The target is the Asl1-like glycosyl hydrolase catalytic domain-containing protein from Klebsiella quasipneumoniae.

Target sequence: MNYVDWVVNRYKNYNVTYEIYNEWWSKDIKGYNLDRIMMSANNYVELIKETSEKIHSISPNAKIIAGSLNPLDRRHVYWLEVMMQNGLMNYVDGISIHPYSVNDPDIDFKKIDNFQEEITKRFNNGKTVGIYITEMGYSNSRKGKINALEQEQYIAKYIRLVNSRPYIKGIWWYQLINEKNTTEYESNLGLLNSDLSEKSIMKGFISR

Starting nanobody, numbered sequentially along the chain: EVQLVESGGGLVQAGGSLRLSCVASGITSGLDDVAWYRQPPGNERDWVATITPVFIHYADSVKGRFTVSRDNAKNTLYLQMNSLEPEDTATYYCWDYFDDIWGQGTLVTVSS

A model of the two together, with the target as the first chain:
Amino acid sequence: MNYVDWVVNRYKNYNVTYEIYNEWWSKDIKGYNLDRIMMSANNYVELIKETSEKIHSISPNAKIIAGSLNPLDRRHVYWLEVMMQNGLMNYVDGISIHPYSVNDPDIDFKKIDNFQEEITKRFNNGKTVGIYITEMGYSNSRKGKINALEQEQYIAKYIRLVNSRPYIKGIWWYQLINEKNTTEYESNLGLLNSDLSEKSIMKGFISR
Amino acid sequence: EVQLVESGGGLVQAGGSLRLSCVASGITSGLDDVAWYRQPPGNERDWVATITPVFIHYADSVKGRFTVSRDNAKNTLYLQMNSLEPEDTATYYCWDYFDDIWGQGTLVTVSS
């Protein structure tokens, strides 16, 4: 029994959402190289197809998400579009995003709204594509620099903007060590493939 | 600073053809993801087509009749519209997805 079979069988009596592979794009998407973007997307869809079929053979009602992309990065958006064109929504229940930024959330949510509307219209026949924010956090990066007060205000605004959007199905906040702990995470299963990389081959999110 | 200007609209009889142009001026982070929208009189904007580096995608209502193309040397996007029908009457806009910038629009009128 491979790792996926073992995990899914162990948690099949839980309400689990499975995110297939954390940040697959990081393996191949460097610079603006369309051939690499297309290759990465095609390989990931095949993994998702195989993994989703395996999960559903054990847990037919398990919810599956994939992507872990930054919708604010045009390379990641094109990467997702290739996957969507290749039938990604046949294998997943929603798209996961990691929309890290140093900008005011109002700016980012305009772009996230456009992202969700366009993929829904272009690739899902107008049927709402659910979005899962499986990682998010602010840092004091010098690129967009924000101070601690702005960071706290941005976090609060971010949560309000999420809550006002029915298409956002969940948010899991990544906490920065040098800031006060002001956010809570839902539990993660932290599914790793025998420590072969920093990225998990599959993550599970248990809800009650 | 980035501006999109549509042109090529006009009056055409049903069954005819027009080619619209969308010219970008100024500094752009890329005409990589650009869409055509149209707004029929008295109605909301409808998506028509999108071109990205990886594909071209069309609304069902225009598939087989409309073709999008790009000339990067001229910073120009084209919409070739064939077999026009009165229902295609609208103001046509181009939209740069990542910069969220709309052109001013060009009116297409298709007479029966």
């Amino acid at each position: 029994m491979n790792y996926v079979d073992w995990v899914v069988n162990r948690y099949k009596n839980y309400n689990v959402t499975y995110e297939i592979y954390n940040e697959w794009w990081s393996k191949d998407i460097k610079g603006y190289n369309l051939d690499r973007i297309m290759m990465s997307a095609n390989n990931y869809v095949e993994l998702i197809k195989e993994t989703s079929e395996k999960i559903h053979s054990i847990s037919p009602n398990a919810k599956i998400i994939a992507g872990s992309l930054n919708p604010l990065d045009r390379r990641h958006v094109y990467w997702l579009e290739v996957m969507m064109q290749n039938g990604l929504m046949n294998y997943v229940d929603g798209i996961s995003i990691h929309p890290y930024s140093v900008n005011d959330p109002d700016i980012d949510f305009k772009k996230i709204d456009n992202f969700q509307e366009e993929i829904t219209k272009r690739f899902n026949n107008g049927k709402t594509v659910g979005i899962y924010i499986t990682e998010m956090g602010y840092s004091n990066s010098r690129k967009g620099k924000i101070n601690a007060l702005e960071q706290e205000q941005y976090i609060a605004k971010y949560i309000r903007l999420v809550n006002s959007r029915p298409y956002i199905k969940g948010i899991w906040w990544y906490q920065l060590i040098n800031e006060k702990n002001t956010t809570e995470y839902e539990s993660n299963l932290g599914l790793l493939n025998s420590d072969l990389s920093e990225k998990s081959i599959m993550k599970g999110f248990i809800s009650r | 600073e980035v501006q999109l200007v549509e042109s090529g609209g006009g009056l055409v009889q049903a069954g005819g053809s027009l080619r619209l142009s969308c010219v970008a001026s100024g500094i752009t982070s890329g005409l990589d993801d650009v869409a055509w929208y149209r707004q029929p009189p008295g109605n909301e904007r409808d998506w028509v087509a999108t071109i990205t580096p990886v594909f071209i995608h069309y609304a069902d209502s225009v598939k087989g009749r409309f073709t999008v193309s790009r000339d990067n040397a001229k910073n120009t996007l084209y919409l070739q519209m064939n077999s026009l029908e009165p229902e295609d009457t609208a103001t046509y806009y181009c939209w740069d997805y990542f910069d969220d910038i709309w052109g001013q629009g060009t009116l297409v009128t298709v007479s029966s």

All structures and binding effects here are computed, and none has been tested experimentally.

## Trial 1: Pro53

Problem: The binder's Pro53, in CDR2, rests against the target's Leu34 and Tyr78. Does p.Pro53Gly improve the predicted fit?

Solution: No, predicted binding worsens, and the starting design remains the current lead. The variant has no reliable pose. Glycine probably removes useful nonpolar surface and loosens the loop.

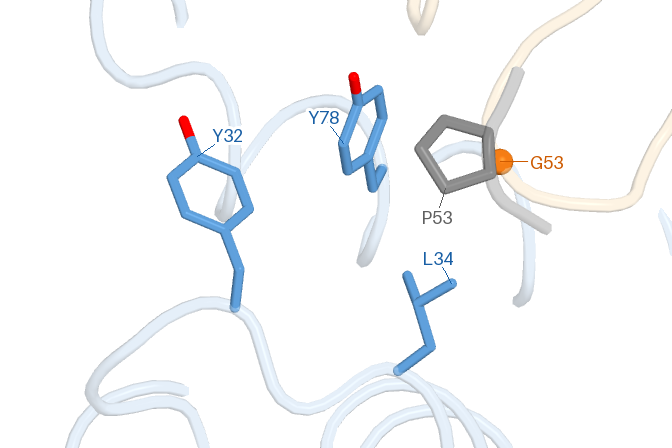
The p.Pro53Gly site with target Tyr32, Leu34 and Tyr78, showing the old side chain in gray, the new in orange and target residues in blue. The close-ups each come from a single predicted structure, whose polar contacts are dashed; a bond that most other predictions lack is treated as absent in the text.

## Trial 2: Thr50

Problem: Thr50, in CDR2, packs against and hydrogen-bonds to the target's Arg122. Does p.Thr50Asp make a better predicted binder?

Solution: No, a poorer one, which cannot be placed with confidence. Aspartate could pair with arginine, but partly burying its charge may cost more than it returns.

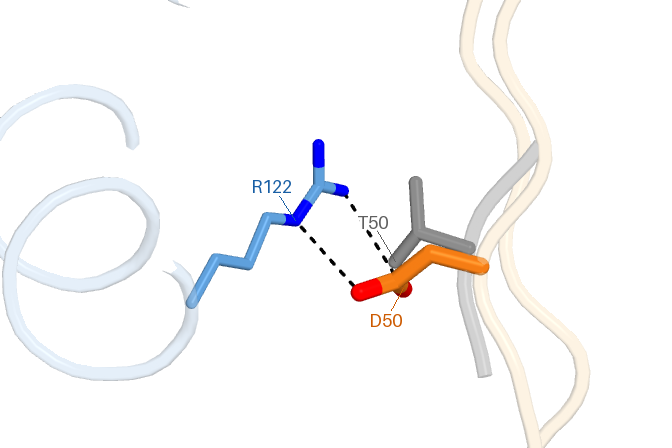
The p.Thr50Asp site with target Arg122.

## Trial 3: Asp33

Problem: Asp33, in CDR1, touches the target's Tyr78 and forms a salt bridge with Arg122, but lies near the like-charged Glu81. Would p.Asp33Phe disrupt modeled binding?

Solution: Yes, modeled binding suffers and the pose becomes uncertain. Losing the salt bridge and adding a bulky ring probably outweigh any relief from repulsion.

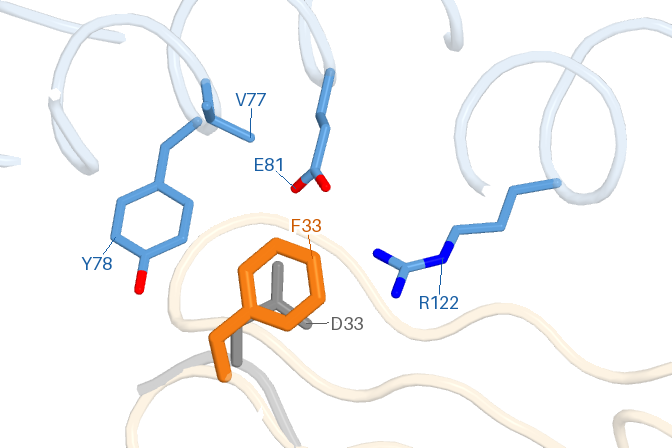
The p.Asp33Phe variant laid onto the earlier pose, with target Val77, Tyr78, Glu81 and Arg122.

## Trial 4: Tyr97

Problem: Tyr97, in CDR3, lies against the target's Asn114, Phe115 and Glu118. Is predicted binding lower or higher after p.Tyr97Ser?

Solution: Essentially the same, so the current lead stays. Ser97 gives up that packing but hydrogen-bonds to the target's Asn114 through the backbone. Nearby contacts reshuffle, including a new salt bridge from binder Asp96 to target Arg74, which may compensate.

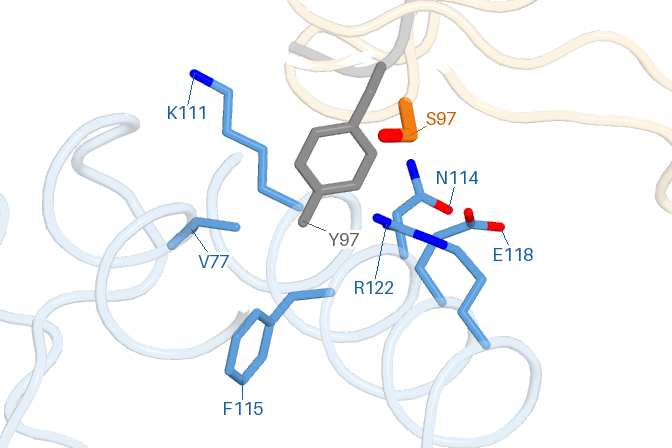
The p.Tyr97Ser site with target Asn114, Phe115 and Glu118 among its neighbors.

## Trial 5: Pro53

Problem: Pro53 sits against the target's Leu34 and Tyr78. Is the p.Pro53Ile variant predicted to bind less well than the current lead?

Solution: No, it is predicted to bind far better and becomes the current lead. Ile53 packs against the target's Tyr78. The binder's Asp33 trades target Arg122 for Arg74, hydrogen-bonds to Tyr78 and moves clear of Glu81, while binder Thr50 gains a hydrogen bond to target Glu118. A branched hydrophobic side chain plausibly seats the loop better.

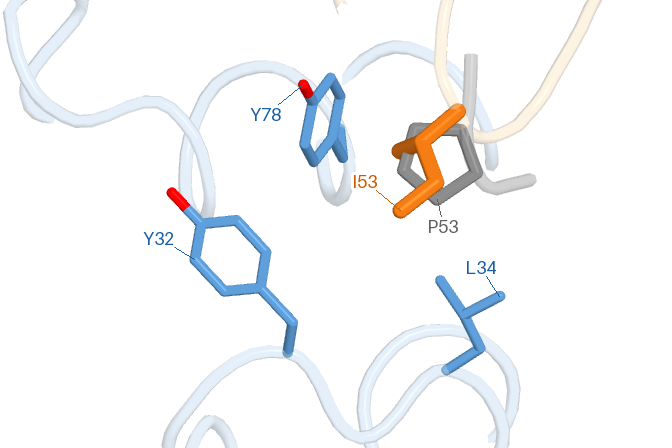
The p.Pro53Ile site with target Tyr32, Leu34 and Tyr78.

## Trial 6: Val54

Problem: In the current lead, Val54 of CDR2 touches the target's Tyr78 and Glu81. Does p.Val54Leu improve modeled complementarity?

Solution: Yes, predicted binding improves greatly, and the mutation joins p.Pro53Ile in the current lead. Leu54 keeps only the contact with target Tyr78, while binder Thr52 now packs against target Glu81. Leucine's longer reach may suit the aromatic ring, though the contacts hardly explain so large a gain.

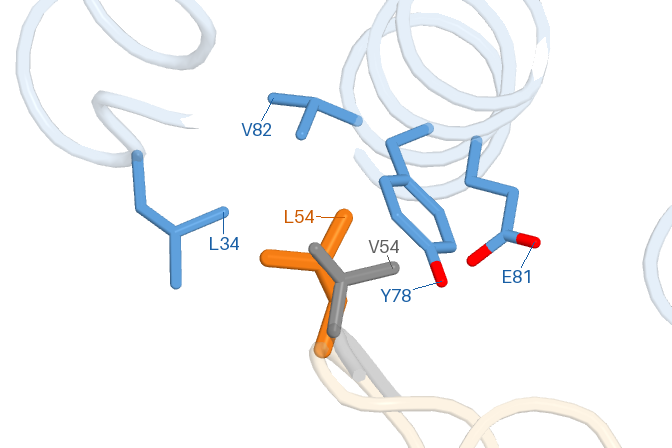
The p.Val54Leu site with target Leu34, Tyr78, Glu81 and Val82.

## Trial 7: Thr52

Problem: Thr52, in CDR2, touches and hydrogen-bonds to the target's Glu81. Is the p.Thr52Glu version a better predicted binder than the current lead?

Solution: No, it is far poorer, with no dependable pose. The mutation probably replaces a hydrogen bond with repulsion between two carboxylates.

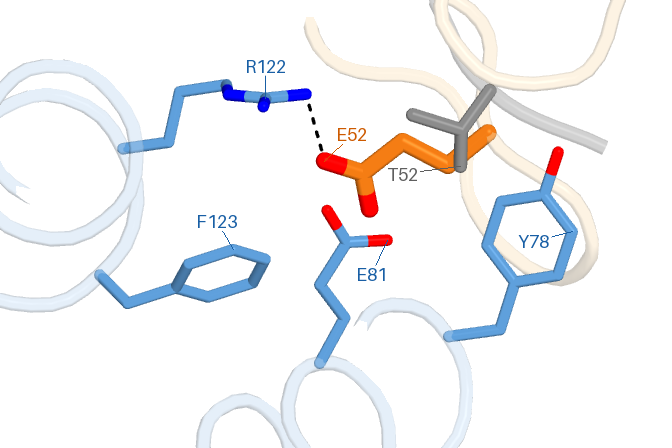
The p.Thr52Glu site with target Tyr78, Glu81, Arg122 and Phe123.

## Trial 8: Asp100

Problem: Asp100, in CDR3, packs against the target's Lys110, forms a salt bridge with it and hydrogen-bonds to Asn114. Would p.Asp100Tyr disrupt predicted binding?

Solution: Yes, predicted binding weakens, and the current lead stays. Tyr100 touches both target residues but makes neither polar interaction. Packing alone seems a poor substitute.

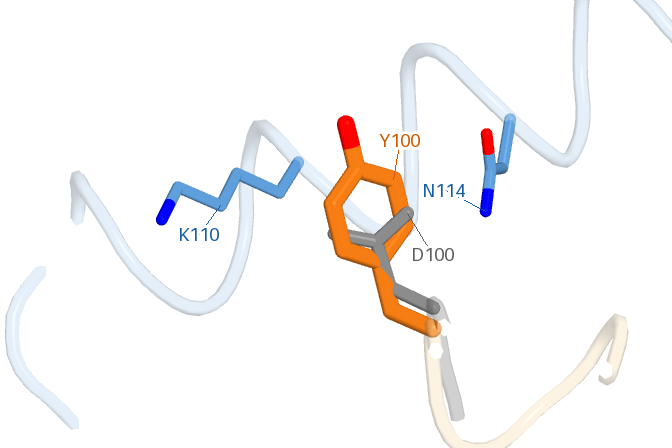
The p.Asp100Tyr site with target Lys110 and Asn114.

## Trial 9: Asp100

Problem: Asp100 still pairs with the target's Lys110 and Asn114. Is modeled binding lower or higher after p.Asp100Trp?

Solution: Much lower. Trp100 leans on the target's Lys111 and Asn114 without either polar interaction, and binder Thr50 loses its hydrogen bond to target Glu118. The large ring may shift the wider interface.

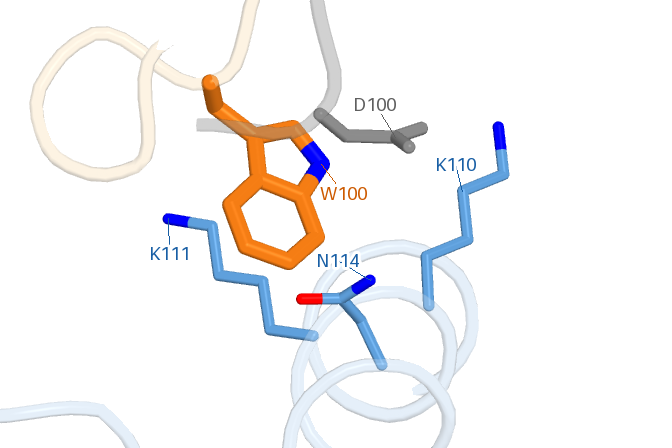
The p.Asp100Trp site with target Lys110, Lys111 and Asn114.

## Trial 10: Asp100

Problem: Glutamine can hydrogen-bond but carries no charge. With Asp100 facing the target's Lys110 and Asn114, is p.Asp100Gln predicted to bind less well?

Solution: Yes, far less well, and no trustworthy pose emerges. All three replacements are larger and neutral, which suggests that this site prefers a short acidic side chain.

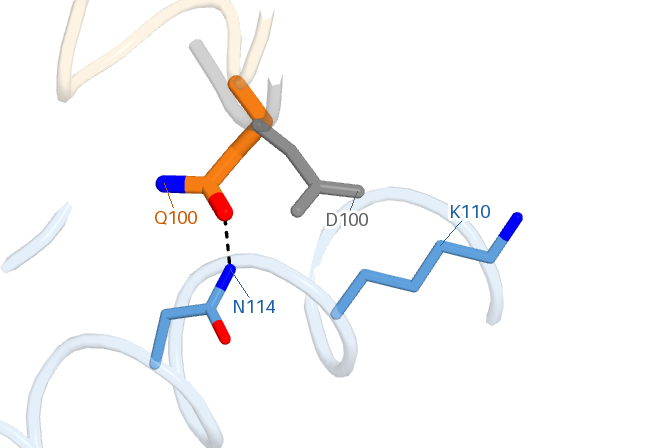
The p.Asp100Gln site with target Lys110 and Asn114.

## Trial 11: Tyr97

Problem: Tyr97 now packs against the target's Glu118 and makes a backbone hydrogen bond to Asn114. Does p.Tyr97Phe improve the predicted fit?

Solution: No, predicted binding worsens sharply. Phe97 keeps both contacts, so they do not explain the drop. Serine, tolerated in the starting design, shares tyrosine's hydroxyl, hinting that polarity matters here.

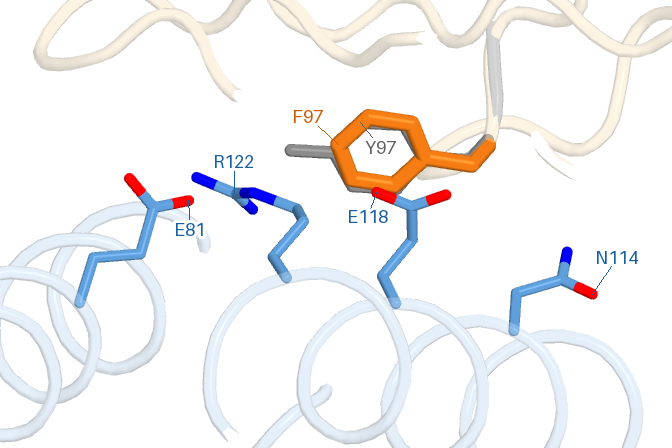
The p.Tyr97Phe site with target Glu81, Asn114, Glu118 and Arg122.

## Trial 12: Ser29

Problem: Ser29, in CDR1, has no consistent target contact in the current lead. Does p.Ser29Lys make a better predicted binder?

Solution: No, the two are on par, and the current lead stays. Lys29 comes near the target's like-charged Arg74, but a flexible side chain at the rim can probably turn toward water at little cost.

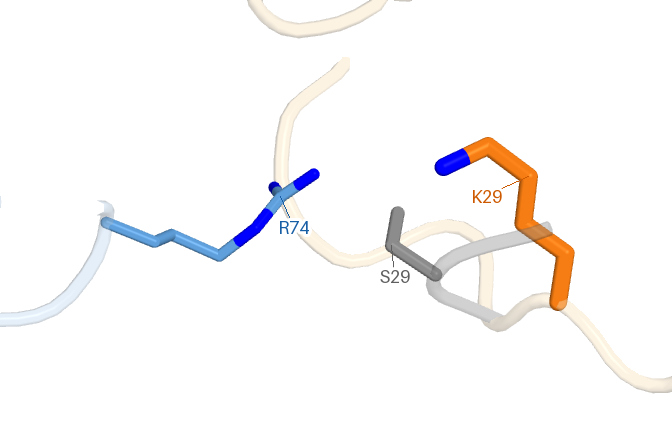
The p.Ser29Lys site with target Arg74.

## Trial 13: Asp33

Problem: Asp33 now forms a salt bridge with the target's Arg74, packs against and hydrogen-bonds to Tyr78, and sits near Glu81. Would p.Asp33Gly disrupt modeled binding?

Solution: Yes, severely. Gly33 only grazes the target's Tyr78, and new hydrogen bonds elsewhere do not make up for it. Together with the phenylalanine result, this suggests the carboxylate is worth its awkward acidic neighbor.

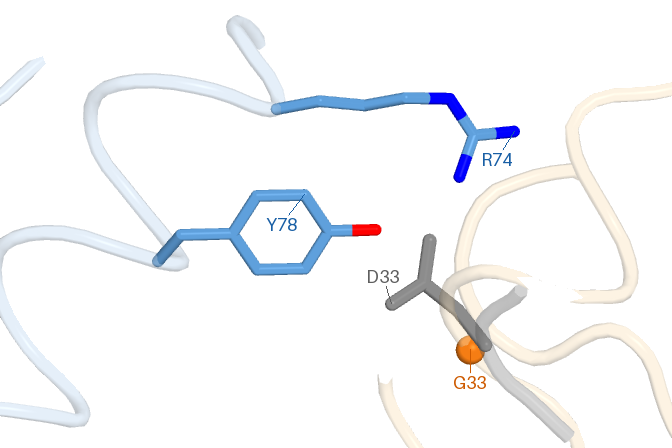
The p.Asp33Gly site with target Arg74 and Tyr78.

## Trial 14: Ile53

Problem: In the current lead, Ile53 contacts the target's Leu34 and Tyr78. Is predicted binding lower or higher after p.Ile53Ser?

Solution: Lower, so isoleucine stays. Ser53 touches and hydrogen-bonds to the target's Tyr78 but misses Leu34. As with glycine, the likely shortfall is hydrophobic bulk.

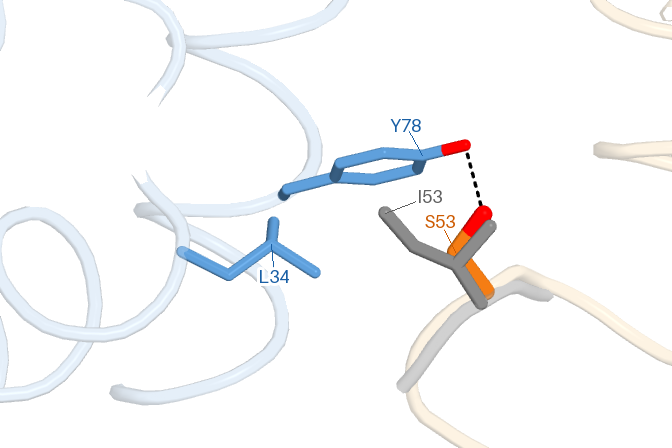
The p.Ile53Ser site with target Leu34 and Tyr78.

## Trial 15: Trp95

Problem: Trp95, at the start of CDR3, rests on the target's Asn114. Is the p.Trp95Ser variant predicted to bind less well than the current lead?

Solution: No, it is predicted to bind better and takes over as the current lead. Ser95 itself has no lasting target contact. However, binder Asp96 gains a salt bridge to target Arg74, and the binder's framework Tyr37 now packs against target Glu117 and shifts its hydrogen bond to Glu118. Removing the bulky ring may let these neighbors settle.

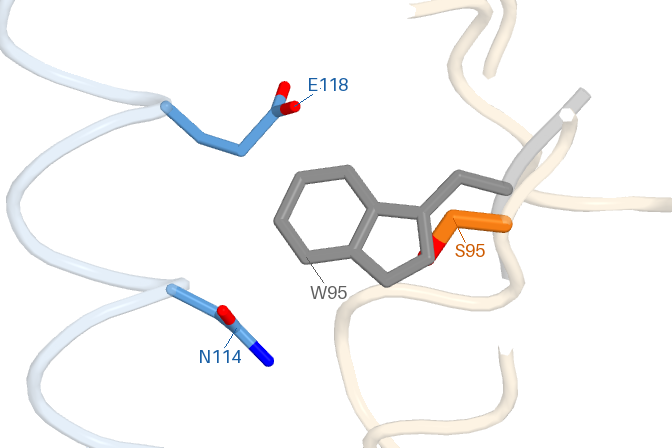
The p.Trp95Ser site with target Asn114 and Glu118.

## Trial 16: His57

Problem: His57, in CDR2, hydrogen-bonds to the target's Gln85 and Arg122 and lies against Arg122 and Phe123. Does p.His57Asn improve modeled complementarity?

Solution: No, predicted binding is about unchanged, and histidine stays. Asn57 keeps only the packing and hydrogen bond with target Arg122, suggesting that these are the contacts that matter most here.

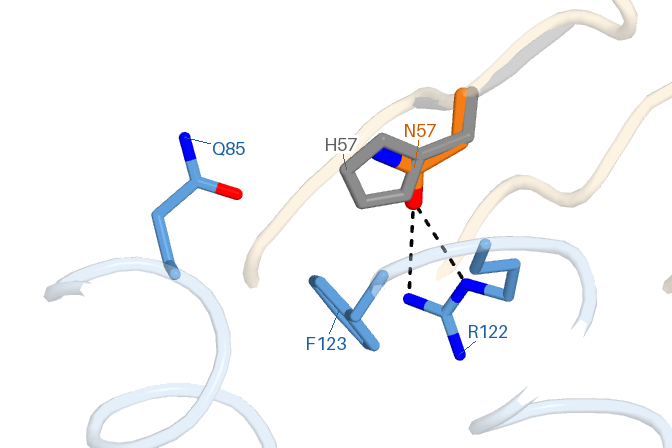
The p.His57Asn site with target Gln85, Arg122 and Phe123.

## Trial 17: Phe98

Problem: Phe98, in CDR3, nestles against the target's Leu72, Asp73, Arg74 and Val77. Is the p.Phe98Trp version a better predicted binder?

Solution: No, it is poorer. Trp98 loses target Asp73, keeps the other three and adds a backbone hydrogen bond to Lys111. The binder's Asp96 and Tyr37 lose the contacts they gained with p.Trp95Ser, so the larger ring may be pushing the binder out of position.

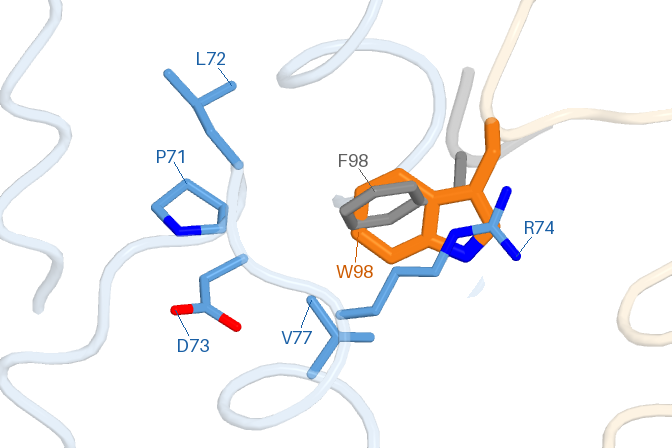
The p.Phe98Trp site with target Pro71, Leu72, Asp73, Arg74 and Val77.

## Trial 18: Phe98

Problem: Phe98 still covers the target's Leu72, Asp73, Arg74 and Val77. Would p.Phe98Leu disrupt predicted binding?

Solution: No, predicted binding looks undisturbed, and the current lead stays. Leu98 touches only the target's Arg74 and Val77, while binder Tyr97 gains a hydrogen bond to target Arg122. A medium-sized hydrophobic side chain seems sufficient.

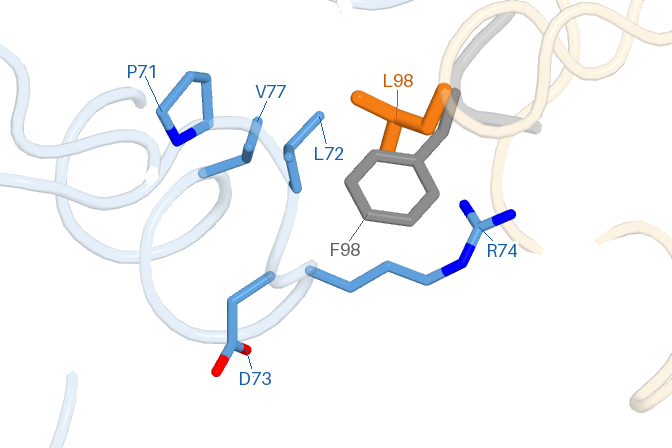
The p.Phe98Leu site with target Pro71, Leu72, Asp73, Arg74 and Val77.

## What this target wants

The best design carries p.Pro53Ile + p.Val54Leu + p.Trp95Ser. It has a confidently modeled interface and is predicted to bind far better than the starting nanobody.

Final sequence: EVQLVESGGGLVQAGGSLRLSCVASGITSGLDDVAWYRQPPGNERDWVATITILFIHYADSVKGRFTVSRDNAKNTLYLQMNSLEPEDTATYYCSDYFDDIWGQGTLVTVSS

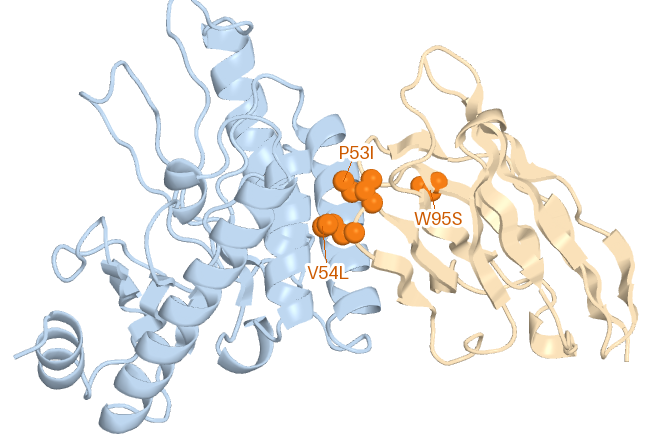
The final complex, with the target in pale blue, the binder in pale orange and the mutated side chains as orange spheres.

The predictions favor hydrophobic cover for the target's Leu34 and Tyr78, supplied by binder Ile53 and Leu54. They also favor acidic partners for the target's basic residues: binder Asp33, Asp96 and Asp99 all pair with Arg74, while binder Asp100 sits against Lys110 and hydrogen-bonds to Asn114.

Elsewhere on the binder, the models prefer threonine to an acid at 50 and 52, a small side chain at 95, tyrosine over phenylalanine at 97, and phenylalanine or leucine at 98. Position 57 accepts histidine or asparagine against target Arg122, and position 29 tolerates lysine.

The predictions argue against replacing the binder's Asp33 or Asp100 with neutral residues, shrinking position 53, or placing tryptophan at 95, 98 or 100.